A glycine lay in a strand at the heart of this site, with no side chain to shield its backbone from an approaching partner. It belonged to the target, a carboxypeptidase-like regulatory domain-containing protein from a Gemmatimonadota bacterium, and the binder was a nanobody. All structures and binding effects described here came from computer prediction, not from experiments.

Target sequence: MIRDWLRGAFRASLTTAGLTLLAVGPLFGQASTGKIQGRVTDAGTGAPVSGAQVLVDGSTLGNLTNDQGFYFINEVPAGLQNVRAQFIGYRPFVIEGQRILAGQTTTLNFELEQTAV

Starting nanobody: QVKLQESGGGLVQPGESLTLSCAVSVRGLSIYAMGWYRQAPGKQREMVASISKDGSTKYLDSVKGRFTVSRDNTKNTVKLQMNSLKPEDTAIYYCNALFQYGGQLLFYWGQGTQVTVSS

A model of the two together, with the target as the first chain:
């Protein structure tokens, strides 16, 4: 009698004891924005493109690539974003519909093609 | 708040000159660079000229020697002198300004001014 009750309660208690998975405060959206980072390279040579502009279309957010072709953009609104890379002498490229997750860093790399003369 | 005001566009004949001007109104942000972009019908927007805070300039190859970008440091004004204009230069010209912001940049654009070079 007591053993059968304890086994039933024990199974229910063990299943309920897993609720520590539910009360994790960091999972709630404390941030409404994410980050983008990546690299811009020449599509023909693979060389880094220094000073390239990377920007989130429809916003003022952006940055320039450093001497190694790396960039980052902070405070990007979560949701779907269009991200553009551009530089003088190169064809601009847009990654459309990129999902940005709040509190996460998304890596976006660009390979830019030089324009014809 | 940031405001860009363009002026100086118009209709000209081939070989003529225009001067575009852009006044940049800003408070509390440091200017990193200013410049000009253009967009012809059916084409992607392209950088034409830029000038950094230290006076360094960059130009699209097709306008080198014809166009000159300059900046009045005291008035936050950028100008584009366009000489020897060609029909291929027909486009909407946009003023652009880049501001320092927390280790990254903010990109601001003007409304654009039409430049038309008749054939």
């Amino acid at each position: 009698m007591i053993r059968d009750w304890l086994r039933g309660a024990f199974r229910a208690s063990l299943t309920t004891a897993g609720l520590t998975l539910l009360a994790v405060g960091p999972l709630f959206g404390q941030a409404s924005t994410g980050k983008i980072q990546g690299r811009v390279t020449d599509a023909g040579t693979g060389a880094p493109v220094s000073g390239a502009q990377v920007l989130v279309d429809g916003s003022t957010l952006g940055n320039l690539t450093n001497d190694q072709g790396f960039y980052f953009i902070n405070e990007v609104p979560a949701g779907l974003q269009n991200v553009r890379a551009q530089f003088i002498g190169y064809r601009p490229f847009v990654i459309e519909g990129q999902r940005i997750l709040a509190g996460q860093t998304t890596t976006l790399n660009f390979e830019l093609e030089q324009t014809a003369v | 708040q940031v405001k860009l005001q363009e002026s100086g566009g118009g209709l000209v004949q081939p070989g003529e000159s225009l001067t575009l001007s852009c006044a940049v109104s800003v408070r509390g942000l440091s200017i990193y660079a200013m410049g000009w972009y253009r967009q012809a019908p059916g084409k992607q927007r392209e950088m034409v000229a830029s000038i950094s805070k230290d006076g360094s300039t960059k130009y699209l190859d097709s306008v080198k020697g014809r166009f000159t970008v300059s900046r009045d440091n005291t008035k936050n004004t950028v100008k584009l002198q366009m000489n020897s204009l060609k029909p291929e230069d027909t486009a909407i010209y946009y003023c652009n300004a880049l501001f320092q912001y927390g280790g990254q940049l903010l990109f601001y654009w003007g409304q654009g001014t039409q430049v038309t070079v008749s054939s």

Numbering ran sequentially along each chain, with no antibody scheme. At the start, the binder's CDR3 loop made backbone hydrogen bonds to that glycine, G62, and to target T60, while its framework met target Q53, Q86, I88 and P92. Each step made swaps in the reference, the best binder up to that point.

Step 1 tried Y101->P + Q104->N in CDR3. Y101 had hydrogen-bonded to target E75, and Q104 had touched target N63, I73 and N74. The variant ranked worse and was dropped. N104 kept a hydrogen bond to the N74 backbone but lost N63, while P101 made no lasting contact and may have constrained the loop.

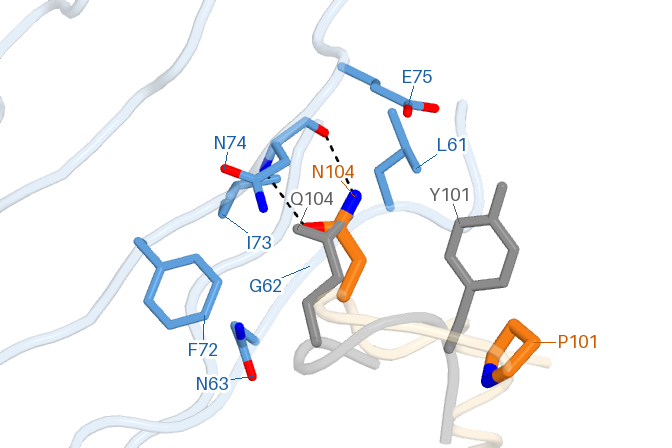
Q104->N + Y101->P, with old side chains in gray, new ones in orange, and target residues including N63, N74 and E75 in blue. Only one of the repeated predictions is pictured each time, with dashes for its possible hydrogen bonds; only those that persist from model to model count as bonds in the text.

Step 2 made K58->L + Q104->N, pairing the same glutamine swap with one in CDR2, where K58 had only grazed target F87 and I88. Predicted affinity increased, and this became the reference. L58 settled against F87, plausibly because leucine suited that nonpolar patch better than a charge did. Binder Y101 lost its bond to E75 here too, suggesting that bond was dispensable.

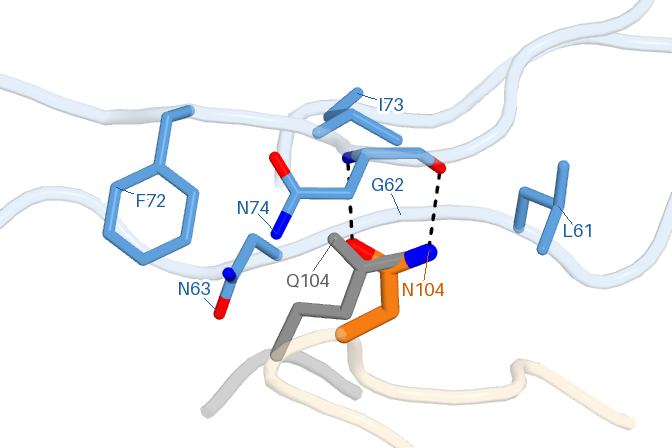
Q104->N beside target N63, I73 and N74.

Step 3, I31->L + K53->S, changed CDR1 and CDR2 residues that had no stable contact with the target. The pair was predicted to be very harmful. No reliable binding arrangement emerged, a result the contacts did not explain.

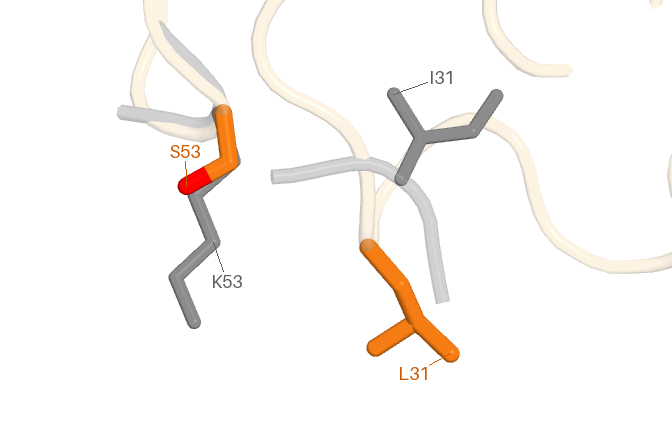
I31->L + K53->S laid onto the reference pose, with no target residue near enough to draw.

Step 4 combined G28->N + L105->A. G28 in CDR1 had stood clear of the target, whereas L105 in CDR3 had bonded to the target G62 backbone and leaned on N63 and L64. The design ranked far worse. A105 kept the backbone bond, but both it and binder Y32 lost L64. Either that gap or the loss of a flexible glycine could have been responsible.

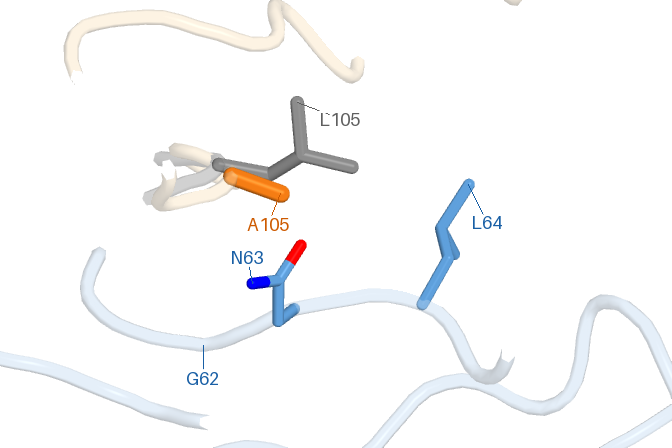
L105->A facing target G62, N63 and L64.

Step 5 tried L98->I + L105->A, joining the same shortening to a swap of CDR3 residue L98, which had brushed target Q53 and L64. This pair was predicted to be helpful and was carried forward. A105 again gave up L64, but binder F107 now reached it, and binder N104 and L106 gained target L61. The loop may have settled more closely along the strand, which cast suspicion on G28->N in step 4.

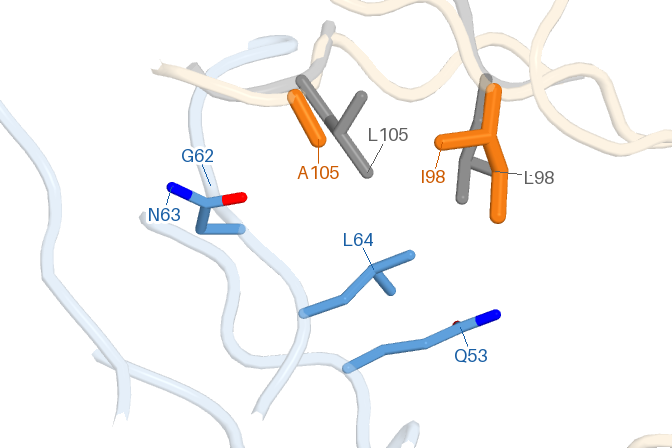
L98->I + L105->A with target Q53, G62, N63 and L64.

Step 6 introduced Y59->M + A105->P. Y59 in CDR2 had skimmed target I88, and A105 had held the backbone bond to target G62. Predicted affinity decreased sharply, and the binder could not be placed with confidence. Proline lacks an amide hydrogen and restricts the backbone, so it probably disrupted the strand pairing.

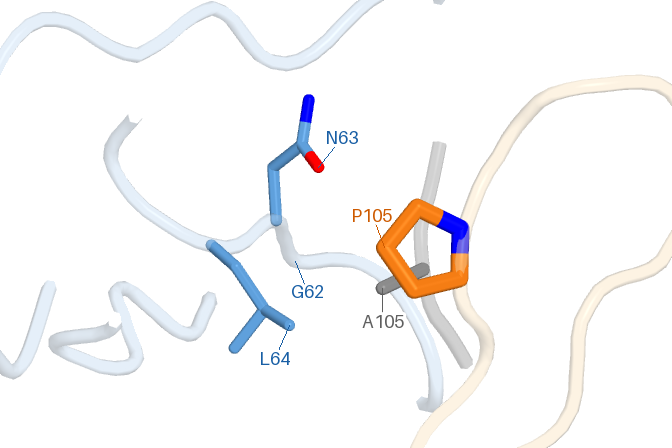
A105->P next to target G62, N63 and L64.

Step 7 made M34->L + Y59->T. M34 in CDR1 had no lasting target contact, and Y59 had only its light touch on target I88. The variant ranked better and became the reference. Contacts were essentially unchanged, so the cause was unclear and may have lain within the nanobody's own fold.

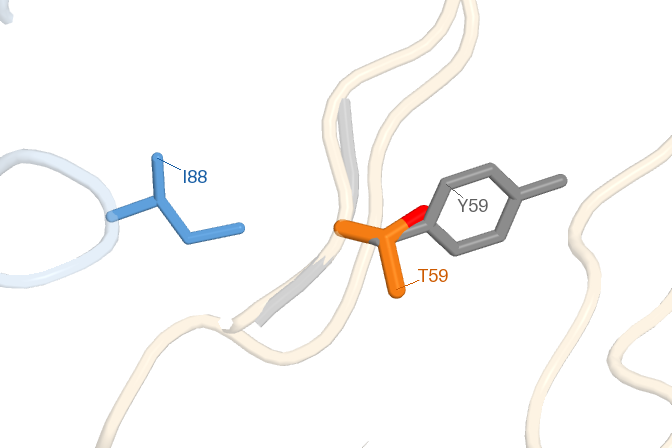
Y59->T near target I88.

Step 8 tested A105->L + F107->H. A105 had faced target G62 and N63, while F107, also in CDR3, had covered target Q53, L55 and G62 through L64 and bonded to the T60 backbone. The swaps were predicted to be very harmful, leaving no dependable pose. A smaller, more polar histidine probably filled the space over the glycine poorly, though the leucine may have shared the blame.

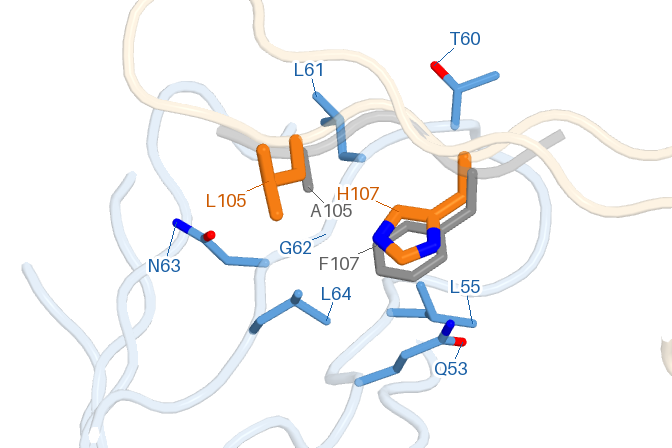
A105->L + F107->H among target Q53, L55, T60, G62 and L64.

Step 9 applied L58->I + A105->L. L58 had by now rested on both target F87 and I88, and A105 on target N63. Predicted affinity decreased greatly. I58 lost F87, and although L105 regained target L64, binder F107 lost that contact and binder N104 lost target L61. The larger residue at 105 may have displaced its neighbors.

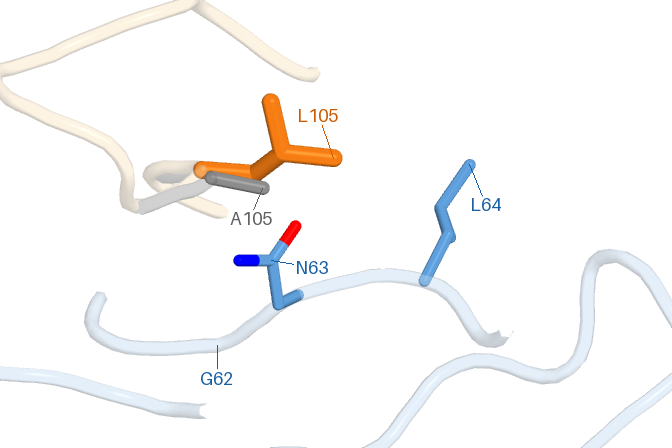
A105->L against target G62, N63 and L64.

Step 10 made L58->N + N104->Q, replacing the leucine on target F87 and I88 and the asparagine on target L61, I73 and N74. The result ranked far worse. N58 lost F87, and Q104 traded L61 for N63. A polar amide on the nonpolar patch was a likely cost, although neither swap was tested alone.

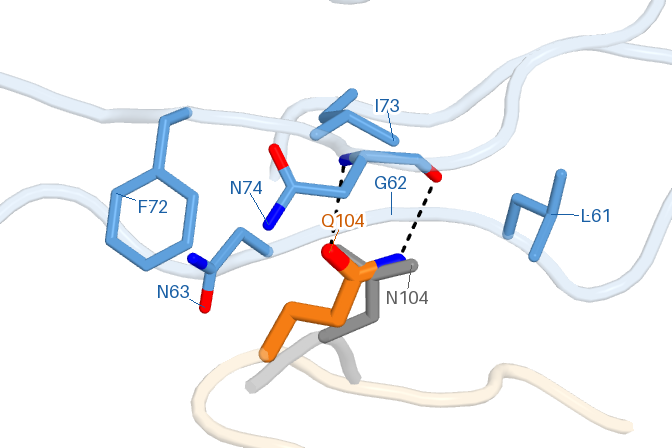
N104->Q with target L61, N63, I73 and N74.

Step 11 tried Y32->L + N96->L. Y32 in CDR1 had lain against target L64, and N96 at the base of CDR3 had made no steady contact. Predicted affinity increased, and both swaps entered the reference. L32 only grazed L64, L96 only grazed target Q53, and binder A105 lost target N63. These contacts did not explain the gain, which might have come from better support beneath CDR3.

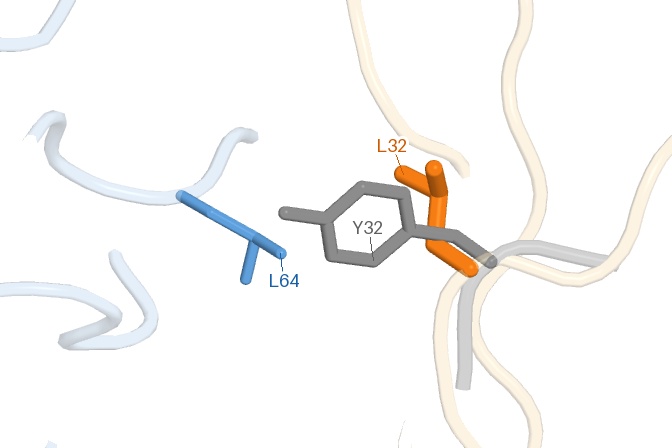
Y32->L beside target L64.

Step 12 combined L58->N + L106->Q. L58 had covered target F87 and I88, and L106 in CDR3 had pressed on target T60. The pair was predicted to be strongly harmful. N58 again lost F87, Q106 scarcely reached T60, and binder Y37 lost its hydrogen bonds to target Q53 and Q86. Binder R45 also came near the like-charged target R84. Removing both nonpolar contacts may have shifted the framework.

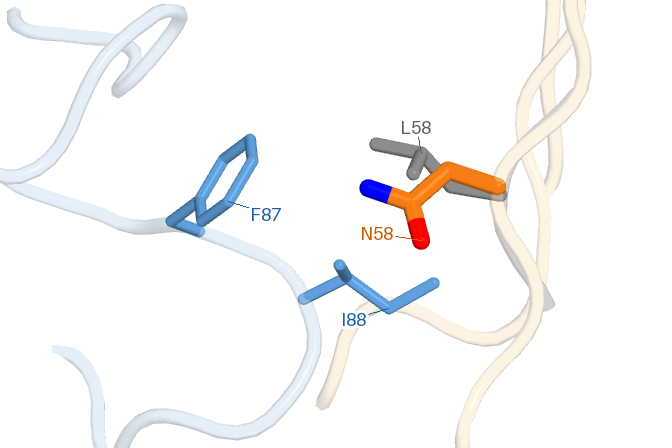
L58->N facing target F87 and I88.

Step 13 introduced T59->W + F107->R. T59 had lightly touched target I88, and F107 had spanned the target surface around L55 and G62. The design ranked far worse, with no trustworthy pose. Burying a charge where the ring had been was probably costly, and the bulky tryptophan could have added strain.

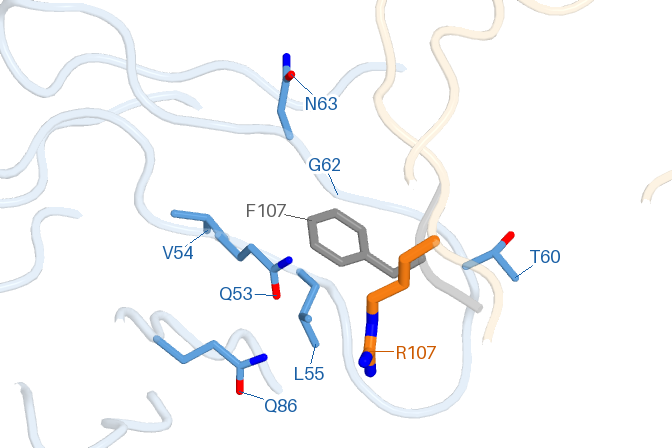
F107->R among target Q53, L55, T60, G62 and Q86.

Step 14 restored two starting residues with L96->N + A105->L. L96 had brushed target Q53, and A105 had made only its backbone bond to target G62. Predicted affinity decreased steeply. L105 added target N63 and L64, but binder I98 slipped off Q53 and binder Y37 no longer packed against target Q86. Local gains apparently came at the expense of fit elsewhere.

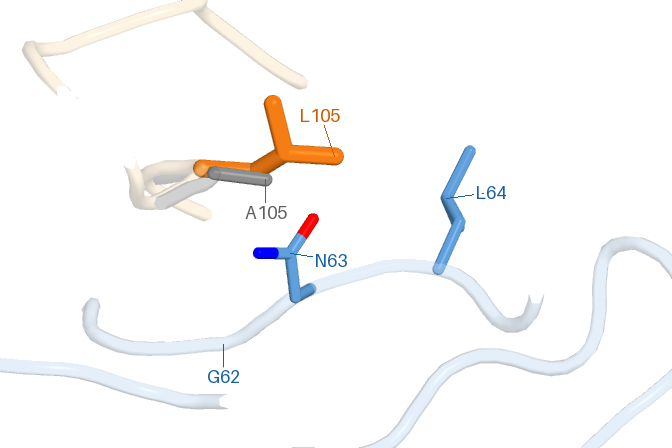
A105->L alongside target G62, N63 and L64.

Step 15 made L58->I + F107->Y, altering the leucine on target F87 and I88 and the ring over target G62. The swaps were predicted to be harmful. I58 kept both partners this time. Y107 hydrogen-bonded to the target N63 backbone but stopped packing against N63 and L64, so the new bond may not have repaid the looser fit.

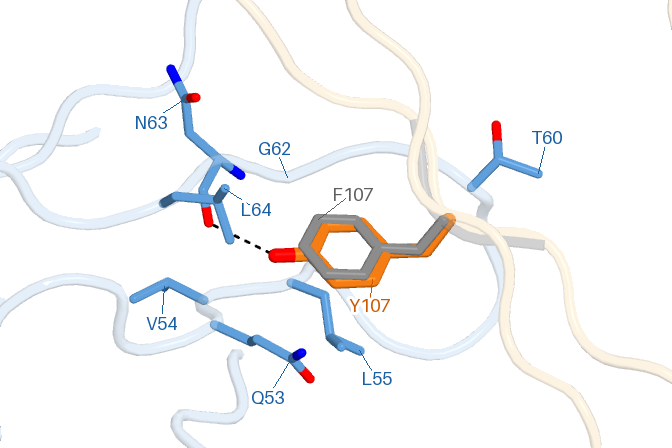
F107->Y with target Q53, L55, G62, N63 and L64.

Step 16 tested Y101->S + A105->L. Y101 no longer had a stable target contact, and A105 was paired with target G62. The variant ranked far worse. L105 reached target N63 and L64, while binder I98 again lost target Q53. Every return to leucine had now accompanied a large loss, suggesting that the remodeled interface preferred alanine.

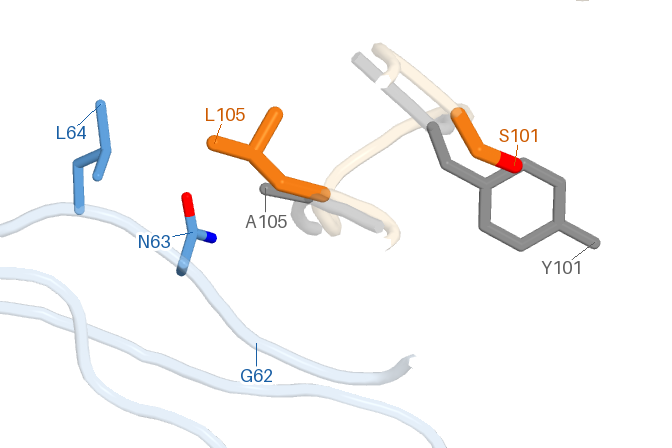
Y101->S + A105->L with target G62, N63 and L64.

Step 17 brought back two tyrosines through L32->Y + T59->Y. The outgoing residues had only skimmed target L64 and I88, respectively. Predicted affinity decreased. Y32 packed against L64 again and Y59 remained marginal, but binder R45 approached target R84. Repulsion between the arginines might have offset the added packing.

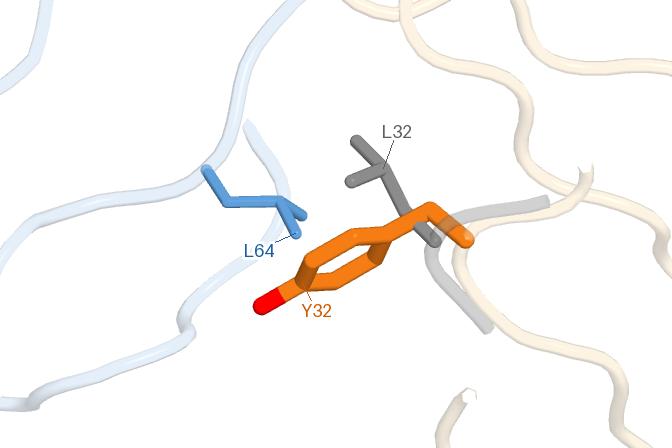
L32->Y near target L64.

Step 18 applied A105->T + Y108->G in CDR3, where A105 had bonded to target G62 and Y108 had rested on target T60. This was predicted to be very harmful, and no convincing complex formed. The branched threonine may have crowded the paired backbones, or the glycine may have removed packing and loosened the loop.

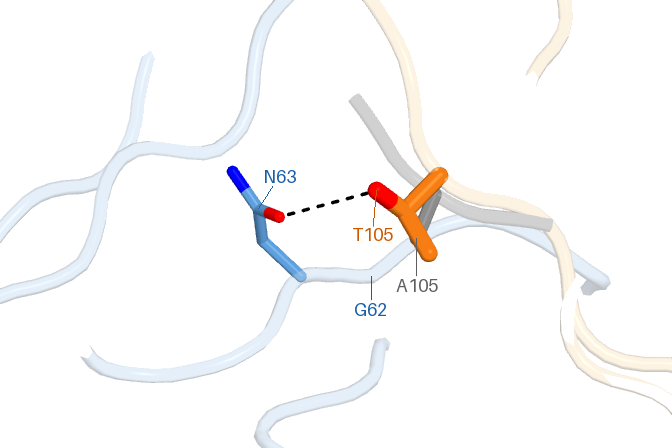
A105->T facing target G62 and N63.

Step 19 made L58->Y + F107->Y, replacing the contacts on target F87 and I88 and around target G62. The design ranked far worse. Y58 still touched both partners, and Y107 again exchanged packing on target N63 and L64 for a hydrogen bond. The loss exceeded that of step 15, suggesting that tyrosine was too bulky or polar at 58 compared with isoleucine.

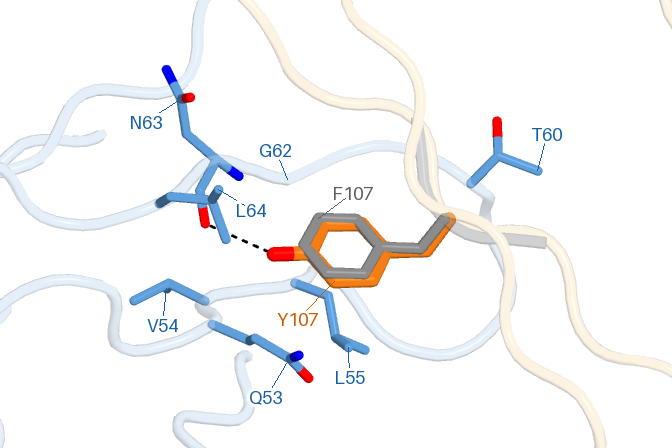
F107->Y over target Q53, L55, G62, N63 and L64.

The best design overall was the reference set in step 11. It carried Y32->L + M34->L + K58->L + Y59->T + N96->L + L98->I + Q104->N + L105->A, ranked far better than the start, and had a confidently predicted interface.

Final nanobody: QVKLQESGGGLVQPGESLTLSCAVSVRGLSILALGWYRQAPGKQREMVASISKDGSTLTLDSVKGRFTVSRDNTKNTVKLQMNSLKPEDTAIYYCLAIFQYGGNALFYWGQGTQVTVSS

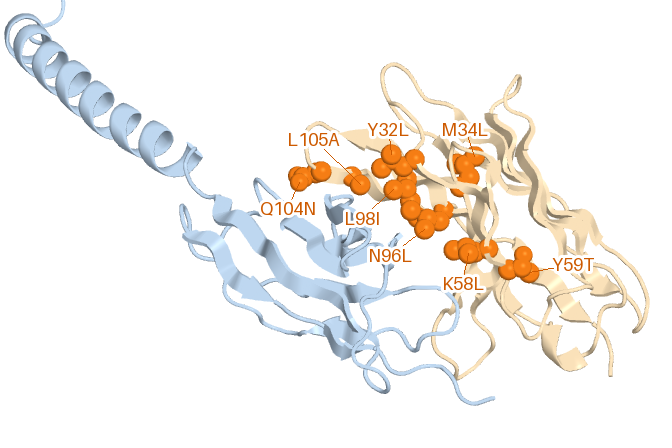
The whole final complex, with the target pale blue, the binder pale orange, and side chains that differ from the start as orange spheres.

The predictions favored a binder whose CDR3 paired with the target backbone, through position 105 at G62 and position 107 at T60. Along that stretch, the preferred binder side chains were a small alanine at 105, a nonpolar phenylalanine at 107, an asparagine at 104 bonding to target N74, and leucine and tyrosine at 106 and 108 against T60. On the second patch, they favored leucine at binder position 58 against target F87 and I88, supported by binder M47 and L60, with binder Y37 hydrogen-bonding to target Q53 and Q86.

Because swaps came in pairs, these individual preferences remained inferences. The predictions argued against proline or threonine at 105, against leucine there once the loop had been remodeled, against polar or charged replacements at 107, and against polar, aromatic or beta-branched residues at 58. Binder positions with little target contact also deserved care, since an added contact was of little predicted value when the surrounding fit suffered.